# Fitting a minibinder to a Nocardia acetyltransferase

How can a small protein cover a surface that mixes greasy side chains, exposed backbone and charges of both signs? Burying nonpolar groups is favorable, but polar groups that give up water need new partners. That is the problem posed by this site on an acetyltransferase from an unclassified Nocardia.

Target sequence: MVELRYLTECPEAVQSKVRTWAGTEEFAKQVAPDFVLGYEPGVETGVHLGNEVRPGKSRRQHNWVIFADDQPVGVVFASIQDQPDPDSAETEDPTDYPCLGTATYIDLSHRGRKYASASKQAISEHEVARGVRSFRCMIRANNPDSLSAIEKAGYECFWTEHVPGEADRLHFRRRIEGRSDQST

Starting binder, 64 residues: DIKEKIKEEAKKILEENKDSRDEAALKLLELRKKYDDDYVIKAILIDGEINVYVFPASERGDYY

Predicted starting complex, target first:
């Protein structure tokens, strides 16, 4: 069981701990490009760091600290995209939108305790997930533990990205049924 | 060290283009292609400062 608290609403000691994590290359390997640690809850951003919001290219950002037993154990970053990227629309299913993608960092001393999986469950129950039609993540094909965990969480692989010289990137989604009251 | 050289080039691009993130992004893409996409270049904004990381593309993590 984990609790999510917005990074910018946490005590300074917790924010300082996250900044220490963010100063590491290991953290940088697990976050999306153009990440801004200090985003206010729900801020709308463009595709690049601090840049202009453009039609069809905006995201709504949520940066949370993951707490277990009142201790900060990691962070999870959610980016909600309300419509398909117009540059990628031919490969997108618009019924999946709004979609919520995540990137997660768990502090090394707290790994192996399923906190990343627990945070995905907490996000799915969070009010910000109201209206979301699908959840998404990306896992490299050479990471069997994460692949097993995501499949047990009810995600399905819907697209394989081949990058020459690297393991394939498997894109997963979990679709949400029964959200018809969002149509207005 | 090649990673440190790429990192310094990336920092220069970011400083020279701090008024246009779109132009900075295009030049960082050109920088990545200069090195045959063998490296990932990431920028993370921490307390108003842009922190640049360069690592081999094979070390890219999941977005889990």
């Amino acid at each position: 069981m984990v609790e999510l608290r917005y990074l910018t609403e946490c005590p300074e000691a917790v924010q300082s701990k996250v900044r220490t994590w963010a100063g590491t290359e290991e953290f940088a390997k697990q976050v999306a490009p153009d990440f801004v640690l200090g985003y206010e809850p729900g801020v709308e951003t463009g595709v690049h760091l601090g840049n202009e919001v453009r039609p069809g290219k905006s995201r709504r950002q949520h940066n949370w600290v993951i707490f277990a037993d009142d201790q900060p154990v990691g962070v999870v970053f959610a980016s909600i995209q309300d419509q398909p990227d117009p540059d990628s629309a031919e490969t997108e299913d618009p019924t999946d939108y709004p979609c919520l993608g995540t990137a997660t960092y768990i502090d090394l001393s707290h790994r192996g305790r399923k906190y990343a999986s627990a945070s995905k469950q907490a996000i799915s129950e969070h009010e910000v997930a109201r209206g979301v039609r699908s959840f998404r993540c990306m896992i490299r094909a050479n990471n069997p533990d994460s692949l097993s965990a995501i499949e047990k969480a009810g995600y399905e692989c819907f697209w394989t990205e081949h990058v020459p010289g690297e393991a394939d990137r498997l894109h997963f989604r979990r679709r949400i049924e029964g959200r018809s009251d969002q149509s207005t | 060290d090649i990673k440190e050289k790429i990192k310094e080039e990336a920092k220069k691009i970011l400083e020279e283009n701090k008024d246009s993130r779109d132009e900075a992004a295009l030049k960082l893409l050109e920088l990545r292609k200069k090195y045959d996409d063998d490296y990932v270049i990431k920028a993370i904004l921490i307390d108003g400062e842009i922190n640049v990381y360069v690592f081999p593309a094979s070390e890219r993590g999941d977005y889990y």

All structures and changes in binding described here come from computation, with nothing measured. Mutations are always in the binder, and each variant is built on and compared with the best design so far.

## Arg60 to Met

Problem: Loop residue Arg60 lies against target Arg169 and hydrogen-bonds through its backbone to target Arg140. Would Met be worth keeping here?

Solution: Yes, predicted binding improves greatly, and Met60 is carried forward. It keeps the backbone bond and rests against target Glu166. Binder Arg32 gains a salt bridge to that glutamate and a hydrogen bond to the backbone of target Pro164. Removing repulsion between neighboring arginines probably helps.

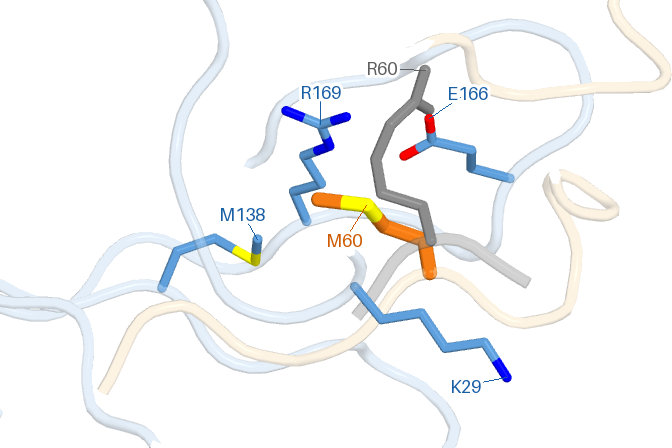
Arg60 (gray) to Met (orange), with target Lys29, Met138, Glu166 and Arg169 in blue. In every panel, a dashed line is a polar contact in that particular model; the discussion ignores those that don't recur across predictions.

## Phe55 to Tyr

Problem: Phe55, in the second strand, contacts target Glu25, Ala28 and Lys29. Is Tyr likely to harm binding?

Solution: Yes, the predicted harm is large. Tyr55 loses target Ala28, and binder Arg32 loses its new bonds. The added hydroxyl may keep the ring from seating closely.

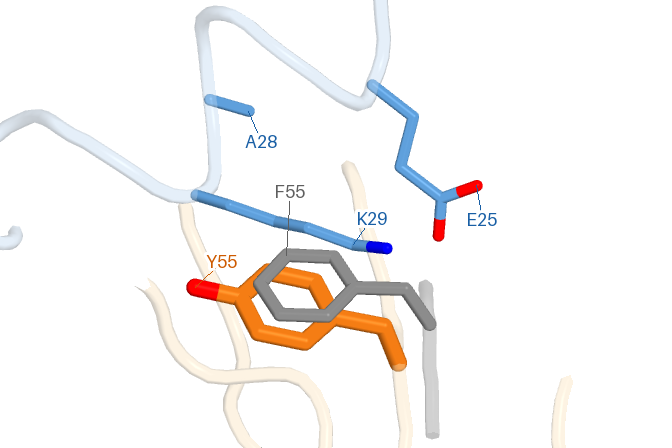
Phe55 to Tyr, with target Glu25, Ala28 and Lys29.

## Arg32 to Tyr

Problem: Arg32, in the second helix, bonds to target Pro164 and Glu166 but sits near the like charge of target Arg169. Would you expect Tyr to help engagement?

Solution: No, it should hinder engagement severely. No reliable bound arrangement emerges. The arginine's salt bridge and hydrogen bond probably outweigh its repulsion.

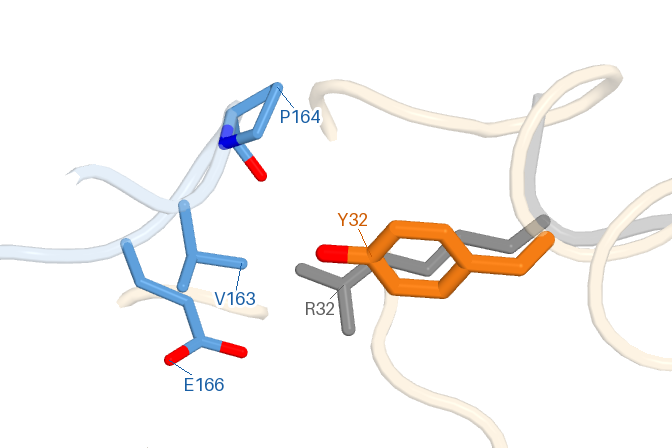
Arg32 to Tyr, laid onto the earlier design's pose, with target Val163, Pro164 and Glu166.

## Asp62 to Glu

Problem: Loop residue Asp62 touches target Ile139, hydrogen-bonds to target Asn143, and engages both the backbone and charge of target Arg140. Does Glu make the association less stable?

Solution: Yes, the modelled association is far less stable, and the binder's placement becomes uncertain. Since the charge is preserved, the extra carbon probably pushes the carboxylate out of position.

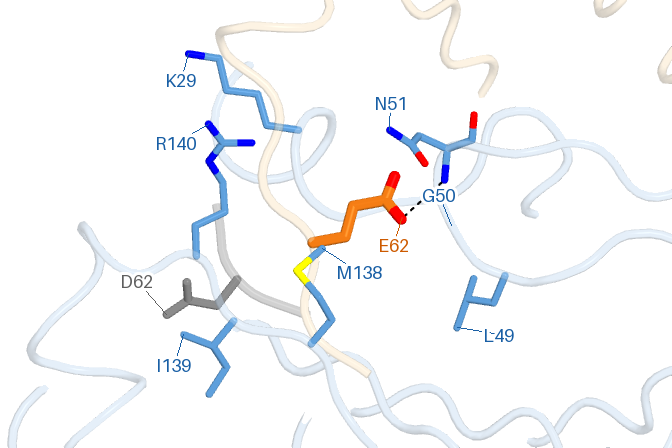
Asp62 to Glu, with target residues including Met138, Ile139 and Arg140.

## Ile44 to Glu

Problem: Ile44, in the first strand, nestles against target Phe27, Ala28 and Val31. With Glu, is binding increased, decreased or unchanged?

Solution: Predicted binding is sharply decreased, with no dependable structure for the complex. Burying a charge in this nonpolar patch is the likely cost.

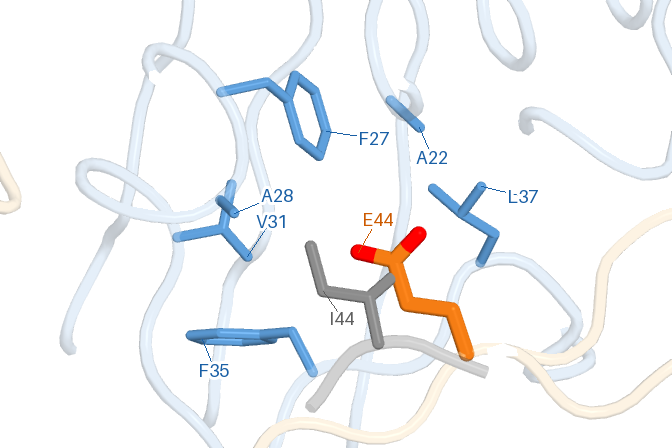
Ile44 to Glu, with target residues including Phe27, Ala28, Val31 and Phe35.

## Asp62 to Ile

Problem: Asp62 has polar partners in target Arg140 and Asn143, but also touches the greasy target Ile139. Would Ile be worth adopting?

Solution: No, computed binding declines steeply, and the binder cannot be placed with confidence. Ile cannot supply the polar side-chain bonds. Alongside the Glu variant, this suggests that both chemistry and length matter here.

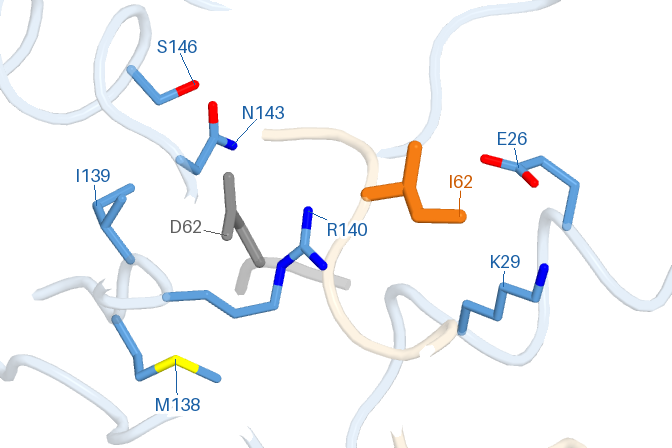
Asp62 to Ile, laid onto the earlier design's pose, with target residues including Ile139, Arg140 and Asn143.

## Leu45 to Glu and Ser58 to Glu

Problem: In the first strand, Leu45 touches target Val36 and pairs its backbone with target Phe35 and Leu37. Loop residue Ser58 grazes target Arg140 and Gly165. Are glutamates at both positions likely to be harmful?

Solution: No, they are predicted to be beneficial, and both are carried forward. Glu45 keeps the leucine's contacts, while Glu58 only brushes target Asn142 and Gly165. The contacts do not explain the gain, and neither mutation can take sole credit.

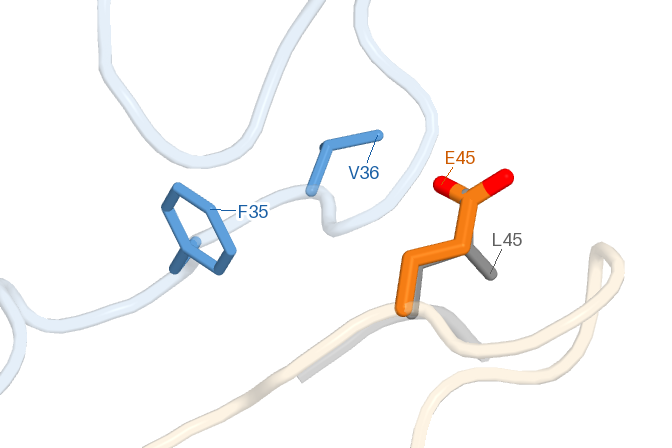
Leu45 to Glu, with target Phe35 and Val36.

## Arg32 to Tyr and Glu59 to Lys

Problem: Arg32 still bonds to target Pro164 and Glu166. Loop residue Glu59 forms a salt bridge with target Lys29 but lies near target Glu25. Would you expect Tyr32 and Lys59 to help?

Solution: No, together they should greatly hinder engagement. Tyr32 contacts target Leu49 instead of the former partners, and Lys59 scarcely reaches target Lys29 and Arg140. Both lost salt bridges may matter, although Tyr32 alone is already very damaging.

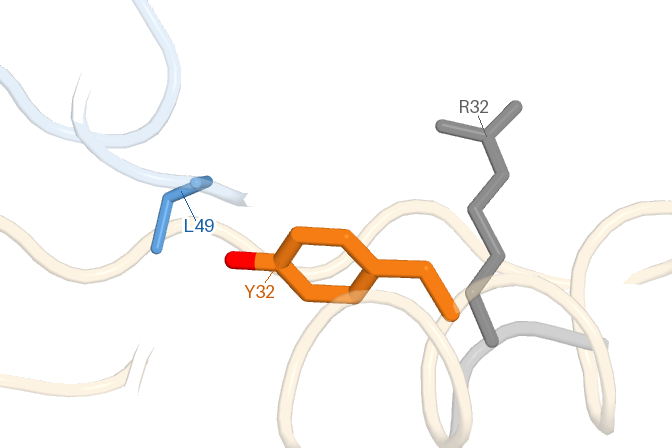
Arg32 to Tyr, with the old binder laid onto the new pose and target Leu49 drawn.

## Val40 to Phe

Problem: Val40, in the first strand, only just reaches target Glu166. Does Phe make the association less stable?

Solution: Yes, predicted stability falls a long way. The ring contacts that glutamate, but binder Arg32 and Tyr53 lose their hydrogen bonds to target Pro164 and Ala22, respectively. Its bulk may shift the binder.

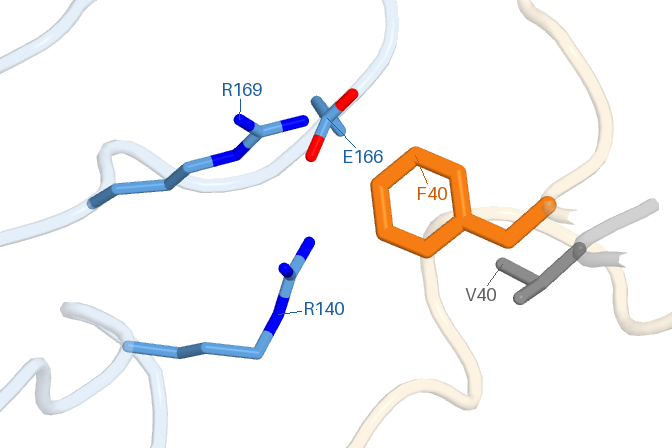
Val40 to Phe, with target Arg140, Glu166 and Arg169.

## Tyr63 to Val

Problem: Tyr63, in the binder's tail, lies against target Gln30, Val31 and Met138, hydrogen-bonding to the backbones of the latter two. Does Val leave binding increased, decreased or unchanged?

Solution: Greatly decreased, by prediction. Val63 touches target Ala103 and Met138 but makes neither hydrogen bond. It seems too short to span the site as tyrosine does.

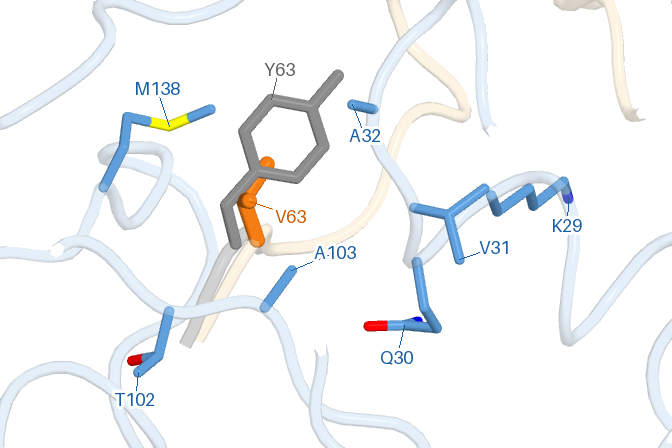
Tyr63 to Val, with target residues including Gln30, Val31, Ala103 and Met138.

## Asp37 to Leu

Problem: Loop residue Asp37 rests on target Pro164. Would Leu be worth keeping?

Solution: No, predicted binding declines. Leu37 still touches the proline, but binder Arg32 loses its hydrogen bond there. Aspartate may help position that arginine.

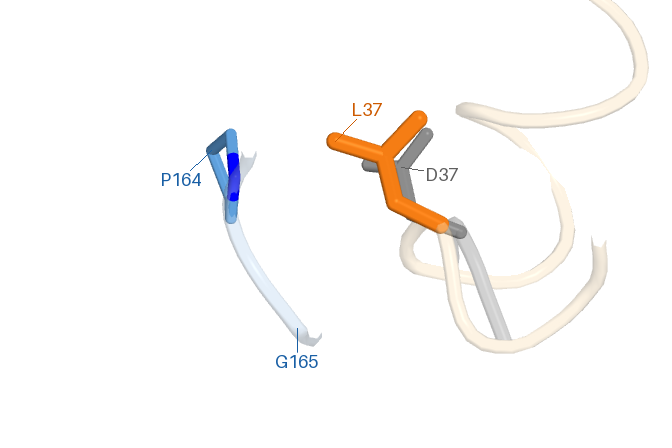
Asp37 to Leu, with target Pro164 and Gly165.

## Asp22 to Tyr

Problem: Asp22, in the second helix, makes only glancing contact with target Val47. Is Tyr likely to be harmful?

Solution: No, it is predicted to be beneficial, and Tyr22 joins the best design so far. It lies against target Glu52 and Arg54, while binder Asp62 regains a salt bridge to target Arg140. The ring probably adds useful surface, and it removes a negative charge that sits near target Glu52 in the starting design.

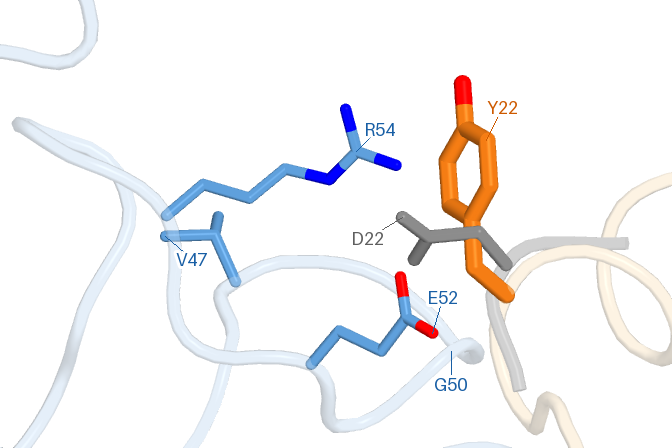
Asp22 to Tyr, with target Val47, Gly50, Glu52 and Arg54.

## Ala57 to Ile and Asp62 to Glu

Problem: Loop residue Ala57 contacts target Gly165, and Asp62 bonds to target Arg140 and Asn143. Would you expect Ile57 with Glu62 to help engagement?

Solution: No, they should hinder it badly, and no trustworthy placement results. Glu62 alone does likewise, so the effect of Ile57 remains unknown.

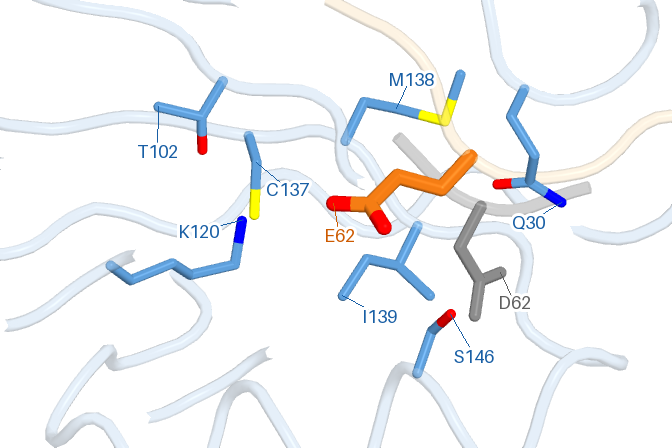
Asp62 to Glu, with target residues including Lys120, Cys137, Met138 and Ile139.

## Met60 to Thr

Problem: Met60 touches target Glu166 and hydrogen-bonds through its backbone to target Arg140. Does Thr make the association less stable?

Solution: Yes, the computed association is less stable. Thr60 keeps both interactions, so the contacts here do not explain the decline. Being uncharged is apparently not enough; methionine's length and flexibility may also count.

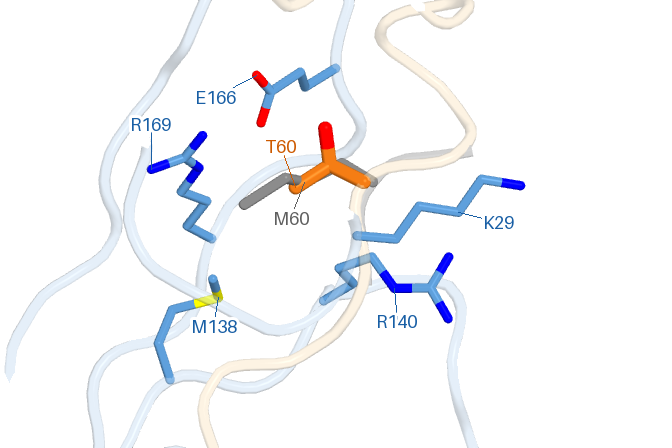
Met60 to Thr, with target residues including Arg140, Glu166 and Arg169.

## Ser20 to Lys and Glu59 to Thr

Problem: Loop residue Ser20 hydrogen-bonds to target Glu52, and Glu59 pairs with target Lys29. With Lys20 and Thr59, is binding increased, decreased or unchanged?

Solution: Predicted binding is strongly decreased. Lys20 finds no lasting partner, and Thr59 hardly reaches target Lys29. Either lost interaction, or both, could be responsible.

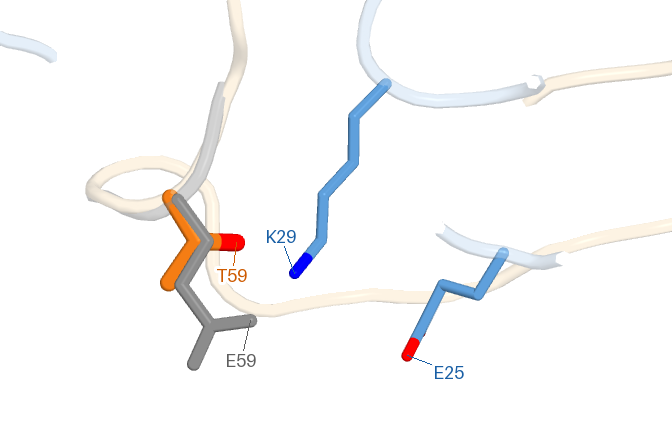
Glu59 to Thr, with target Glu25 and Lys29.

## Val54 to Glu

Problem: Val54, in the second strand, merely skims target Glu25. Would Glu be worth adopting?

Solution: No, modelled binding declines sharply. Glu54 makes no consistent target contact, and binder Lys42, Tyr53 and Asp62 each lose an interaction. Valine suits strands and may support the fold; repulsion from target Glu25 could also contribute.

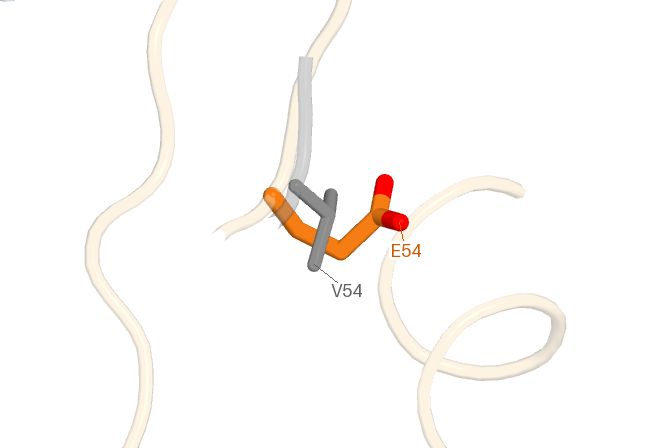
Val54 to Glu, with no target residue close enough to be drawn.

## Ala43 to Asn and Glu45 to Ile

Problem: Along the first strand, Ala43 pairs its backbone with target Pro33. Glu45 pairs with target Phe35 and Leu37 and touches target Val36. Are Asn43 and Ile45 likely to be harmful?

Solution: Yes, they are predicted to be harmful. Ile45 keeps the glutamate's contacts, while Asn43 touches target Asp34 and switches its backbone bond to target Phe35. Altered pairing may be the cost, but the mutations' effects cannot be separated.

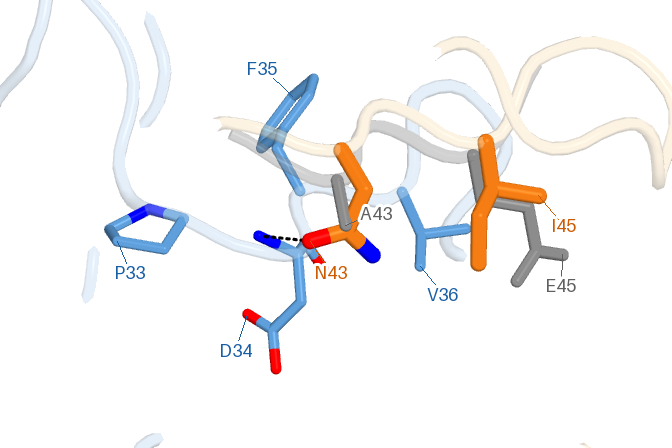
Glu45 to Ile and Ala43 to Asn, with target Pro33, Asp34, Phe35 and Val36.

## Tyr63 to Asp

Problem: Tyr63 bridges from target Gln30 and Val31 to target Met138. Would you expect Asp to help engagement?

Solution: No, it should hinder engagement greatly. Asp63 retains the contact and backbone bond with target Met138 but loses the other partners. As with Val, the missing reach of the ring and hydroxyl is the likely cause.

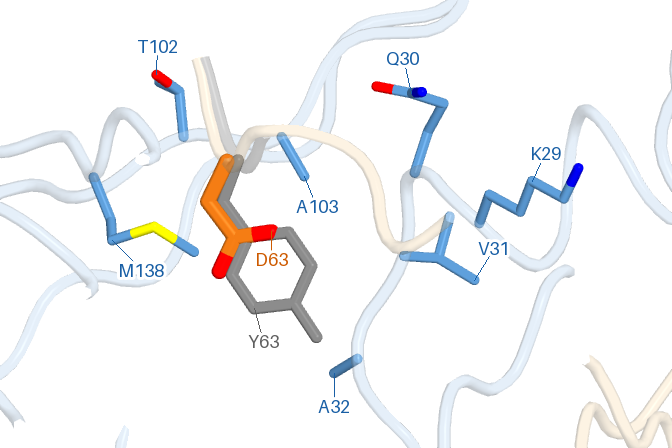
Tyr63 to Asp, with target residues including Gln30, Val31 and Met138.

## What this target wants from a binder

The best design overall carries Asp22 to Tyr, Leu45 to Glu, Ser58 to Glu and Arg60 to Met. It is predicted to bind far better than the start, with a confidently modelled interface.

Final sequence: DIKEKIKEEAKKILEENKDSRYEAALKLLELRKKYDDDYVIKAIEIDGEINVYVFPAEEMGDYY

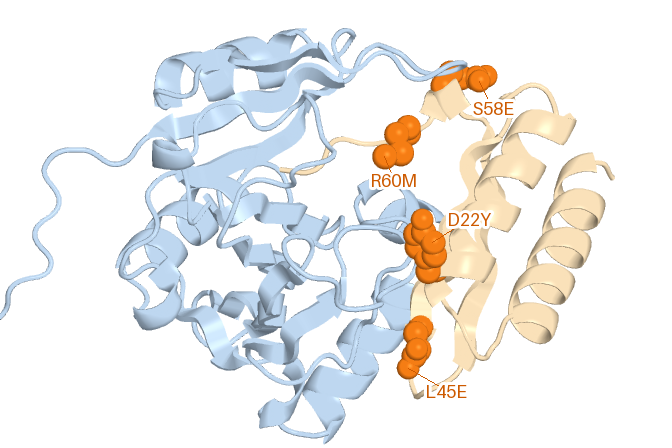
The final complex, with the target pale blue, the binder pale orange and side chains that differ from the start as orange spheres.

The predictions favor a binder whose first strand pairs with the target's backbone through positions 43 and 45, while nonpolar Ile44 covers target Ala28, Val31 and Phe35. Nearby, they favor the plain ring of binder Phe55 against the target's helix. In the binder's tail, they favor flexible, uncharged Met60, the short carboxylate of Asp62 and the long aromatic reach of Tyr63. Binder Tyr53 and Tyr64 also make broad contact, although no variant tests them.

On the binder's second helix, the predictions favor an aromatic residue at 22 and arginine at 32, opposite target Glu166. Binder Glu45 and Glu58 are supported only as a pair, and the case for keeping Ser20 and Glu59 also rests on double mutations.

The predictions disfavor a negative charge at binder positions 44, 54 or 63, a bulky ring at 40, leucine at 37, and a positive charge at 60 beside target Arg169. Even an added hydroxyl at 55 or an added carbon at 62 is expected to cost much of the binding, so chemical resemblance is a poor guarantee of fit.